# Side-chain swaps in a minibinder against a YbaB/EbfC family protein

The target was a YbaB/EbfC DNA-binding family protein from Streptosporangiaceae.

Target sequence: MSVSTDDSDQLRSLSSWLEPEPELRGRVGAVERDPAPGTLGPVTEALQIALGSGGAVAALSGVVVAWLGSRPGDVTVKLVRGEDQIEVSAGRVRSLDAGKLVDLTAEIAKVLEDPDDR

Starting binder: SDEFLRERNRKIRILDALIFRLAVVEGLKRGYERLARRQPSREVDEIIREAGRMARDLRRAIREVRRELAAMN

A model of the two together, with the target as the first chain:
């Protein structure tokens, strides 16, 4: 599955939050493109994440929601698995109480679960 | 009997759903604990506390369903 943002510079930060998770360790890769003219180094356009279990989906969903809650601006994350996708903004996350955050996280996790499990 | 197997399968599905929701709550809690280390706030602490309560309730429900399944064997 893939994760992208409308501010691609923030994907490195998101990756640093995902890699320590036991279910995601070694499963997060960067999709890079050539640097824009006048810049140095490659640009991360997306994260590719190998999801091997329902625990990995739930862990990914929880970390993404918490990471969005940490953003001071209004970044939007797009999560894609096959034909399924969901977009979530930092502004939405910061507006929710704990019960609604759990519900949002579960909604994300359900969108990302294996299509054969649906 | 077929009725017994249907009831056992129903409880297995309930158990799986509870385990999935516990994973969601625990993932969210860990993420907000990371946020709290960087940006402490009352609102973040409340989210962590409520997620902790939800996780405890889910663990209790899981234990009960496991007992029910064990009693059917």
């Amino acid at each position: 599955m893939s994760v992208s943002t409308d501010d691609s510079d923030q994907l490195r930060s998101l990756s640093s939050w995902l890699e320590p998770e036991p279910e995601l360790r070694g499963r997060v890769g960067a999709v890079e493109r050539d640097p824009a003219p006048g810049t140095l180094g490659p640009v991360t356009e997306a994260l590719q994440i190998a999801l091997g279990s329902g625990g990995a989906v739930a862990a990914l969903s929880g970390v993404v929601v918490a990471w969005l809650g940490s953003r001071p601006g209004d970044v939007t994350v797009k999560l894609v698995r096959g034909e399924d996708q969901i977009e979530v903004s930092a502004g939405r996350v910061r507006s929710l109480d704990a019960g609604k955050l759990v519900d949002l996280t579960a909604e994300i996790a359900k969108v990302l679960e294996d299509p054969d499990d649906r | 009997s077929d009725e017994f197997l249907r009831e056992r399968n129903r409880k297995i599905r309930i158990l799986d759903a509870l385990i999935f929701r516990l994973a969601v709550v625990e993932g969210l809690k860990r993420g907000y604990e990371r946020l709290a280390r960087r940006q402490p706030s009352r609102e973040v602490d409340e989210i962590i506390r409520e997620a902790g309560r939800m996780a405890r309730d889910l663990r209790r429900a899981i234990r009960e369903v496991r007992r029910e399944l064990a009693a059917m064997n």

Nothing was measured in a lab: all structures were predicted, and each effect was judged by how the modelled interface scored.

## Round 1: Q39D

Q39D, in the loop after the binder's first helix, left the score essentially unchanged. The glutamine had hydrogen-bonded to the backbone of target S70, whereas the shorter aspartate found no lasting partner. That bond apparently contributed little, and the starting design remained the baseline.

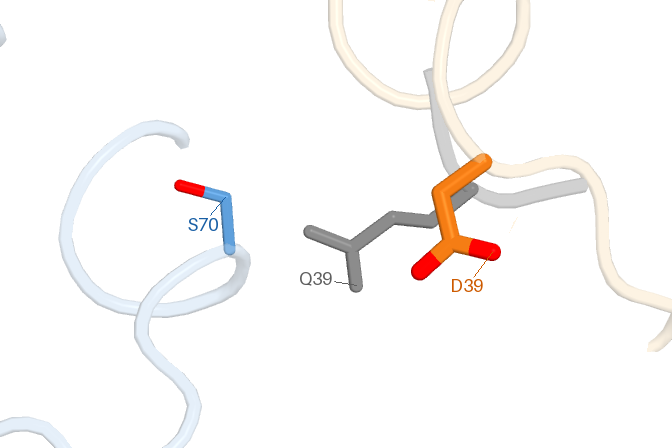
Q39D beside target S70, with the old side chain in gray, the new one in orange and the target in blue. Dashes in these pictures mark polar contacts in a single prediction; the description keeps to bonds found in a majority of the models.

## Round 2: V24M

The helix 1 swap V24M was computed to be neutral. Methionine lay against target A58, T105 and A106 just as valine had, and binder F20 picked up a contact with target V57. The site seemed to accept a longer hydrophobic side chain without rewarding it, so V24 stayed.

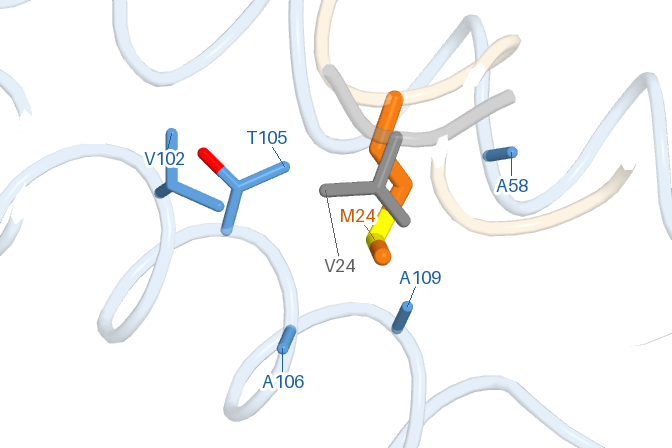
V24M among target A58, V102, T105, A106 and A109.

## Round 3: R34K+I47D

R34K+I47D, with one swap in each helix, was expected to reduce affinity and was dropped. Lysine kept the arginine's contact with target W17 and added a salt bridge to target E21. On helix 2, aspartate still met target A98 but lost the isoleucine's contact with L101. Placing a charge against that nonpolar patch was a plausible cause, although neither swap was tested alone.

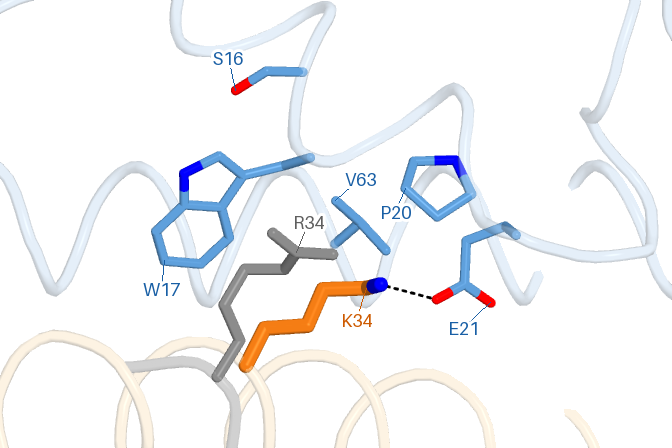
R34K near target S16, W17, P20 and E21.

## Round 4: R21L+I47V

R21L+I47V scored level with the baseline and was not kept. On helix 1, leucine gave up the arginine's salt bridge to target D103 and only grazed target V102. Valine at binder position 47 preserved the contacts with target A98 and L101, suggesting that a smaller branched hydrophobe could do the isoleucine's job.

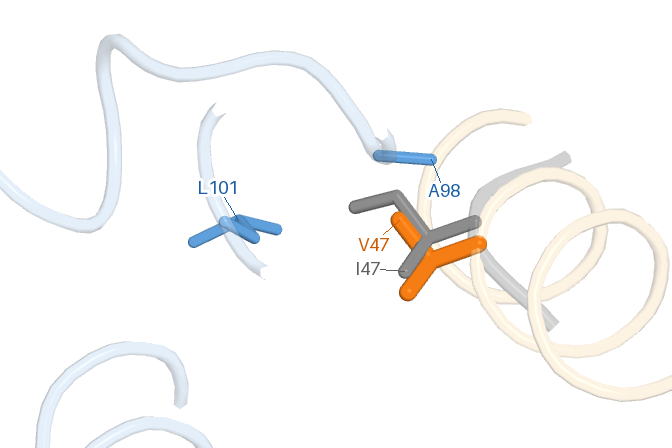
I47V against target A98 and L101.

## Round 5: R38L+I47R

R38L+I47R was computed to be strongly unfavorable. Near the end of helix 1, R38 had rested against target W17, which leucine hardly reached. Arginine at position 47 only skimmed target L96, D97, A98 and L101, and binder L28 and Y32 both lost their hold on L101.

New contacts from binder R21 to target V102 and from binder R34 to target S16 did not compensate. Looser packing around L101 may have driven the loss, but the weaker W17 contact could have shared the blame. The pair was discarded.

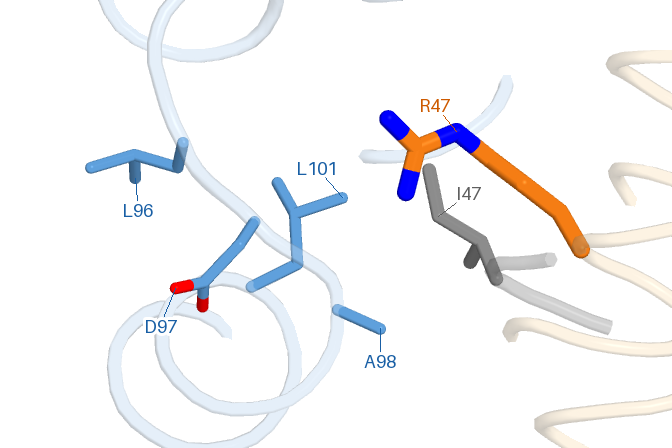
I47R beside target L96, D97, A98 and L101.

## Round 6: L35F

L35F, late in helix 1, was expected to enhance affinity. Leucine had contacted only target S70, while phenylalanine extended to W17 and G69 as well. Glycine leaves the backbone of a helix exposed, and a broad, flat ring probably covered that surface better. Although binder M54 lost its contact with target V102, L35F entered the baseline.

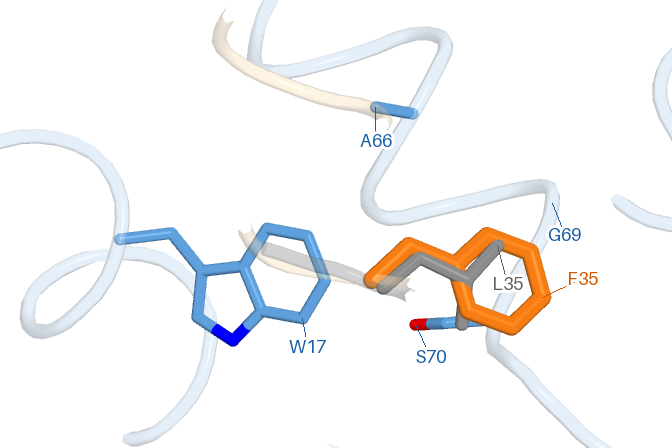
L35F among target W17, A66, G69 and S70.

## Round 7: R38M+A51T

R38M+A51T was superior by the score, and both swaps were carried forward. Methionine maintained the contact with target W17, and threonine brushed target V102 from a helix 2 position where alanine had made no consistent contact. Elsewhere, binder R34 gained a hydrogen bond to the backbone of target S16, while binder F35 lost touch with W17. These mixed changes did not show which swap was responsible.

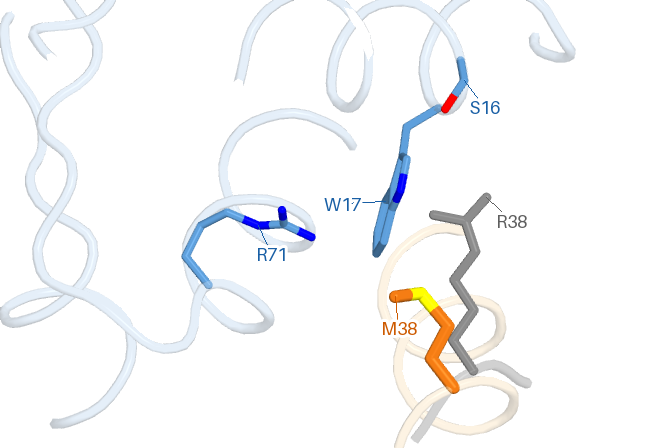
R38M near target S16, W17 and R71.

## Round 8: Y32D+R34L

The helix 1 pair Y32D+R34L was expected to reduce affinity sharply. Tyrosine had lain across target A66 and L101, but aspartate made only glancing contact with A66. Leucine at position 34 stayed against target W17 but could not replace the arginine's hydrogen bonds to S16.

Binder F35 regained W17, which was not enough, and the baseline stood. Trading an aromatic ring for a small charged group on a nonpolar surface was probably costly, though the lost hydrogen bonds may also have mattered.

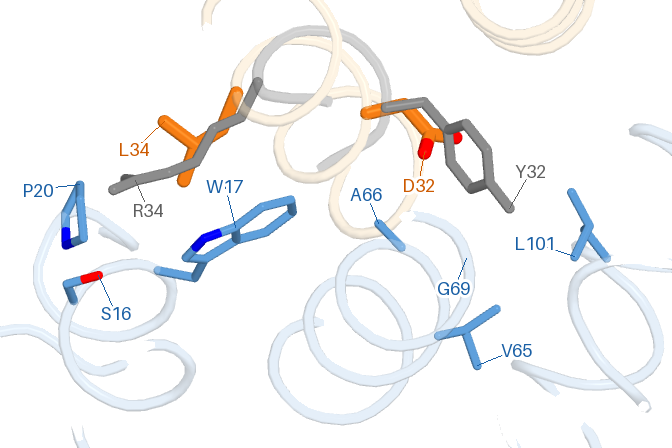
Y32D+R34L with target S16, W17, A66 and L101.

## Round 9: R21D+T51V

R21D+T51V made no appreciable difference to predicted affinity and was set aside. Aspartate lost the salt bridge to target D103 and formed nothing steady in its place. Valine, similar in shape to threonine, lightly touched target A98 and V102. As in round 4, the salt bridge looked dispensable, now even with the binder's charge at that position reversed.

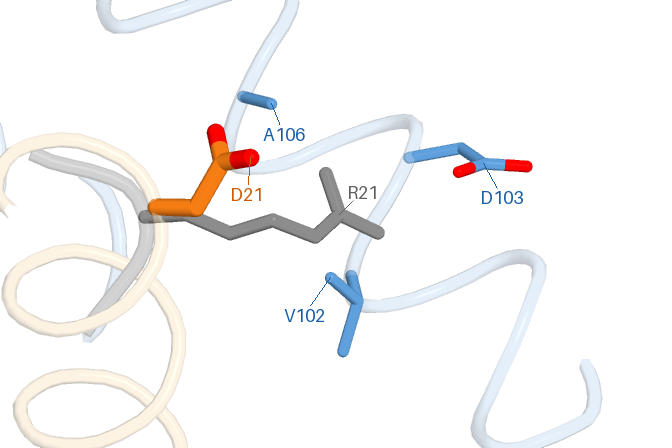
R21D near target V102, D103 and A106.

## Round 10: R34Q+M38R

R34Q+M38R was computed to be favorable and became the baseline. Glutamine stayed against target W17 and hydrogen-bonded to its backbone and to target E21. The restored R38 also lay against W17 and took over the bond to the target S16 backbone that R34 had made.

Binder F35 recovered its W17 contact, while binder V24, L28 and I47 lost contacts with target A58, G62 and A98, respectively. A better arrangement of polar groups around W17 may have outweighed those losses, but the credit belonged to the pair.

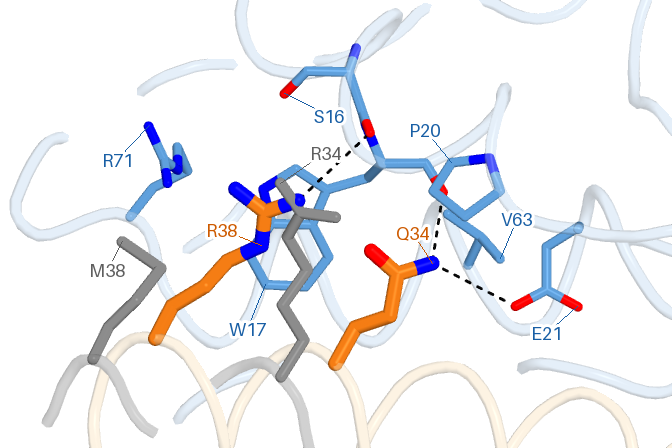
R34Q+M38R around target S16, W17, P20 and E21.

## Round 11: L28N

L28N, on the target-facing side of helix 1, was inferior by the score. Leucine had nestled among target V65, L101 and V102. Asparagine left that hydrophobic cluster to contact and hydrogen-bond with target T105, and binder V24 gained a contact with V102. The new bond apparently could not repay the lost nonpolar burial, so L28 was retained.

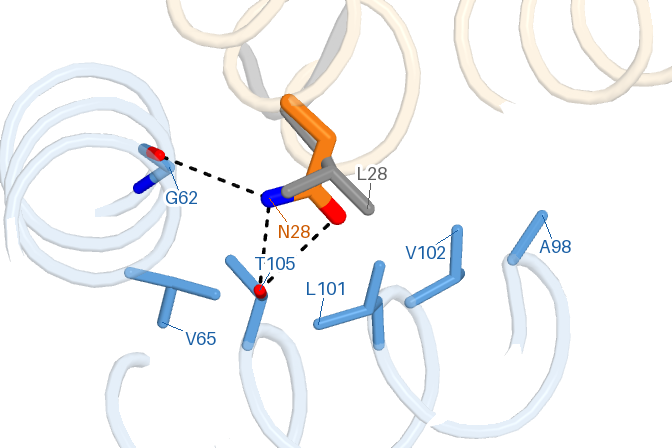
L28N among target V65, L101, V102 and T105.

## Round 12: F20R

F20R, earlier in helix 1, was computed to be neither favorable nor unfavorable. The phenyl ring had leaned on target A109 and K110, whereas arginine formed a salt bridge with target E113. The two interactions may have been of similar worth, or both minor. The baseline kept F20.

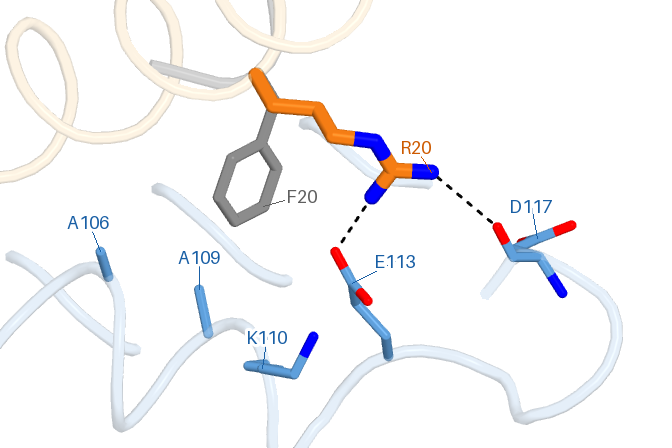
F20R near target A109, K110, E113 and D117.

## Round 13: Q34E

Q34E was expected to leave affinity about where it was. Glutamate remained against target W17 but, lacking the amide's donor group, lost the hydrogen bonds to the W17 backbone and target E21. Binder R38 gained a hydrogen bond to target S16, which may have offset this. The glutamine's bonds thus appeared nonessential, though Q34 stayed in the baseline.

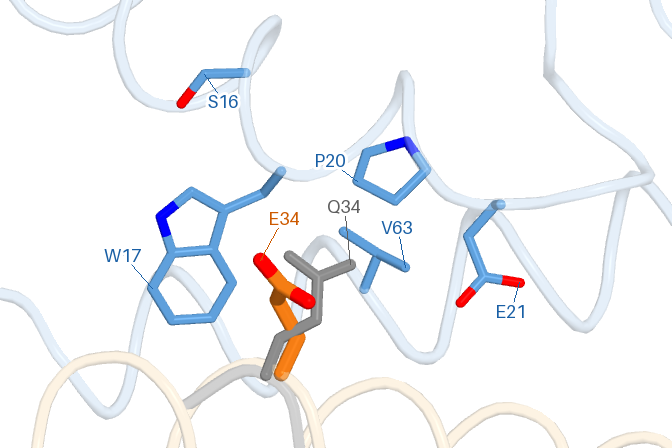
Q34E beside target S16, W17, P20 and E21.

## Round 14: R21E+A23L

R21E+A23L, both on helix 1, scored on a par with the baseline. Glutamate exchanged the salt bridge to target D103 for faint contacts with V102 and A106. Alanine at position 23 had just reached target A58, and the larger leucine still only skirted G54, G55 and A58. Neither made a close new contact, and neither was adopted.

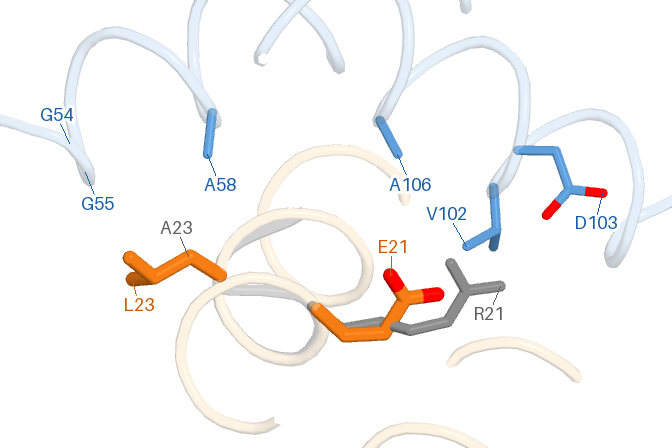
R21E+A23L with target G54, G55, A58, V102, D103 and A106.

## Round 15: L28Y+F35P

L28Y+F35P was far inferior by the score and was rejected. In the baseline, L28 had sat against target V65, L101 and V102, and F35 against target W17, G69 and S70. The variant could not be placed reliably on the target, so its contacts offered no explanation. Tyrosine may have been too bulky for the leucine's site, while proline would remove the ring and tend to disrupt helix 1.

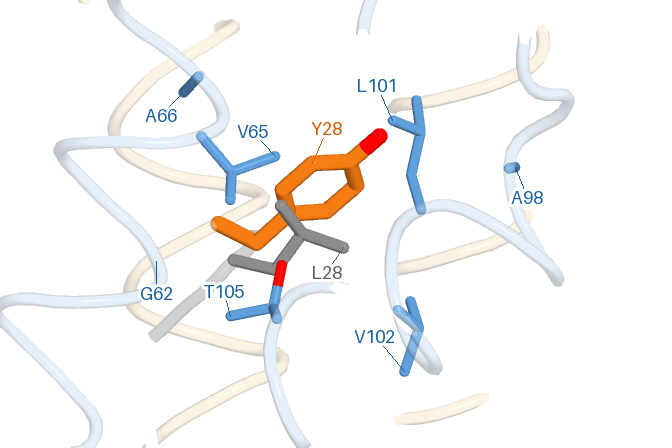
L28Y with target G62, V65, L101 and V102.

## Round 16: L28W

L28W was computed to be highly unfavorable, and leucine again stayed. No trustworthy bound arrangement emerged to compare with the leucine's fit against target V65, L101 and V102. Because this swap came alone, it showed that a change at position 28 was enough to upset the predicted complex. Tryptophan is largely nonpolar, so its size or shape was the likelier problem.

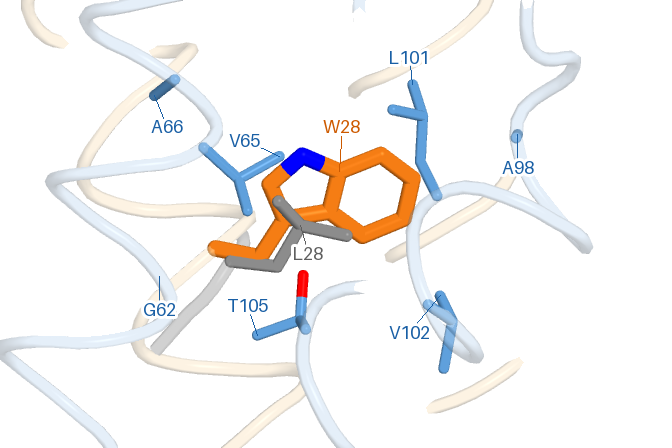
L28W with target V65, A66, L101, V102 and T105.

## Round 17: Q34V+T51V

With Q34V+T51V, predicted affinity was about the same, and the baseline did not change. Valine at position 34 kept the contact with target W17 but lost the glutamine's hydrogen bonds, and binder R30 lost its salt bridge to target E21. V51 again sat at the fringe of target A98 and V102. The result suggested that polar contacts with E21 were optional.

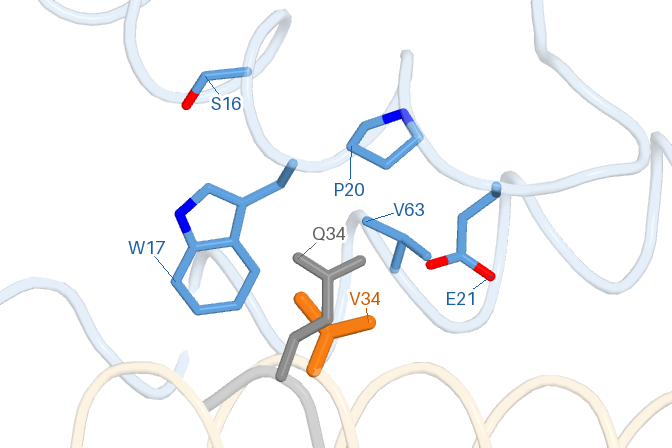
Q34V near target W17, P20, E21 and V63.

## Round 18: R21M+Q34E

R21M+Q34E was neutral by the score and was not carried forward. Methionine replaced the salt bridge to target D103 with a nonpolar contact on target A106. Glutamate again lay against target W17 without the glutamine's hydrogen bonds. Both positions appeared as tolerant as they had in earlier rounds.

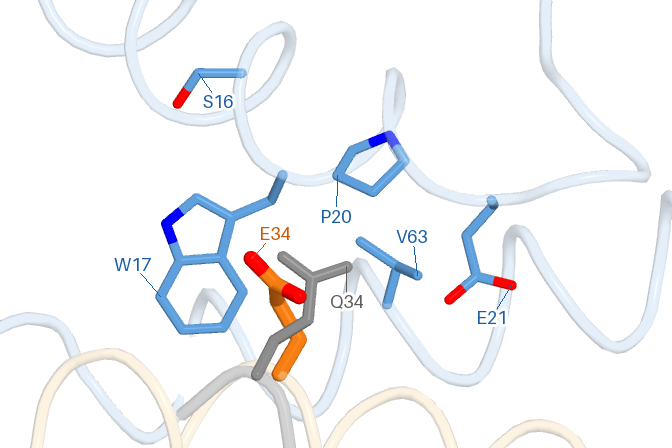
Q34E with target S16, W17, E21 and V63.

## The final design

The best design was the baseline set in round 10, which differed from the start by R34Q+L35F+A51T, since position 38 had returned to arginine. It was far superior to the starting binder by the score, and its interface was predicted with confidence.

Final binder: SDEFLRERNRKIRILDALIFRLAVVEGLKRGYEQFARRQPSREVDEIIRETGRMARDLRRAIREVRRELAAMN

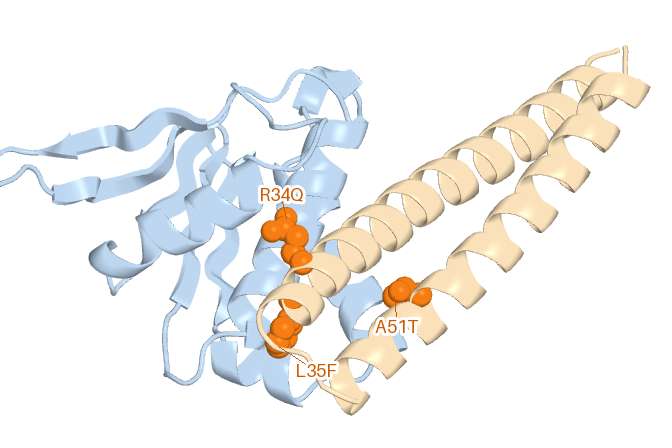
The whole final complex, with the target in pale blue, the binder in pale orange and the side chains that differ from the start as orange spheres.

## What this target wants from a binder

The predictions favored closely fitted hydrophobic side chains against target V65, A66, L101 and V102. Binder position 28 was the clearest case: leucine outscored both polar asparagine and bulky tryptophan. An aromatic Y32 and a branched hydrophobe at 47, isoleucine or valine, also appeared to suit this patch. Every variant with a charge at 32 or 47 scored worse, although each carried a second swap.

Around target W17, G69 and S70, the predictions favored phenylalanine at binder position 35, the only gain traced to a single swap. They also seemed to prefer a long side chain at 38, arginine or methionine, able to reach W17. Q34 with R38 was the combination retained, but glutamate or valine at 34 scored similarly, and every residue tried there contacted W17.

Binder positions 20, 21, 23 and 24 tolerated the swaps tried without any clear benefit, as did position 51 when threonine became valine. Salt bridges to target D103 and E21 appeared expendable. The predictions argued mainly for avoiding charges on the hydrophobic patch, large rings at 28 and the trade of buried nonpolar contact for a hydrogen bond. Proline within helix 1 was probably also a liability, though it was never tested alone.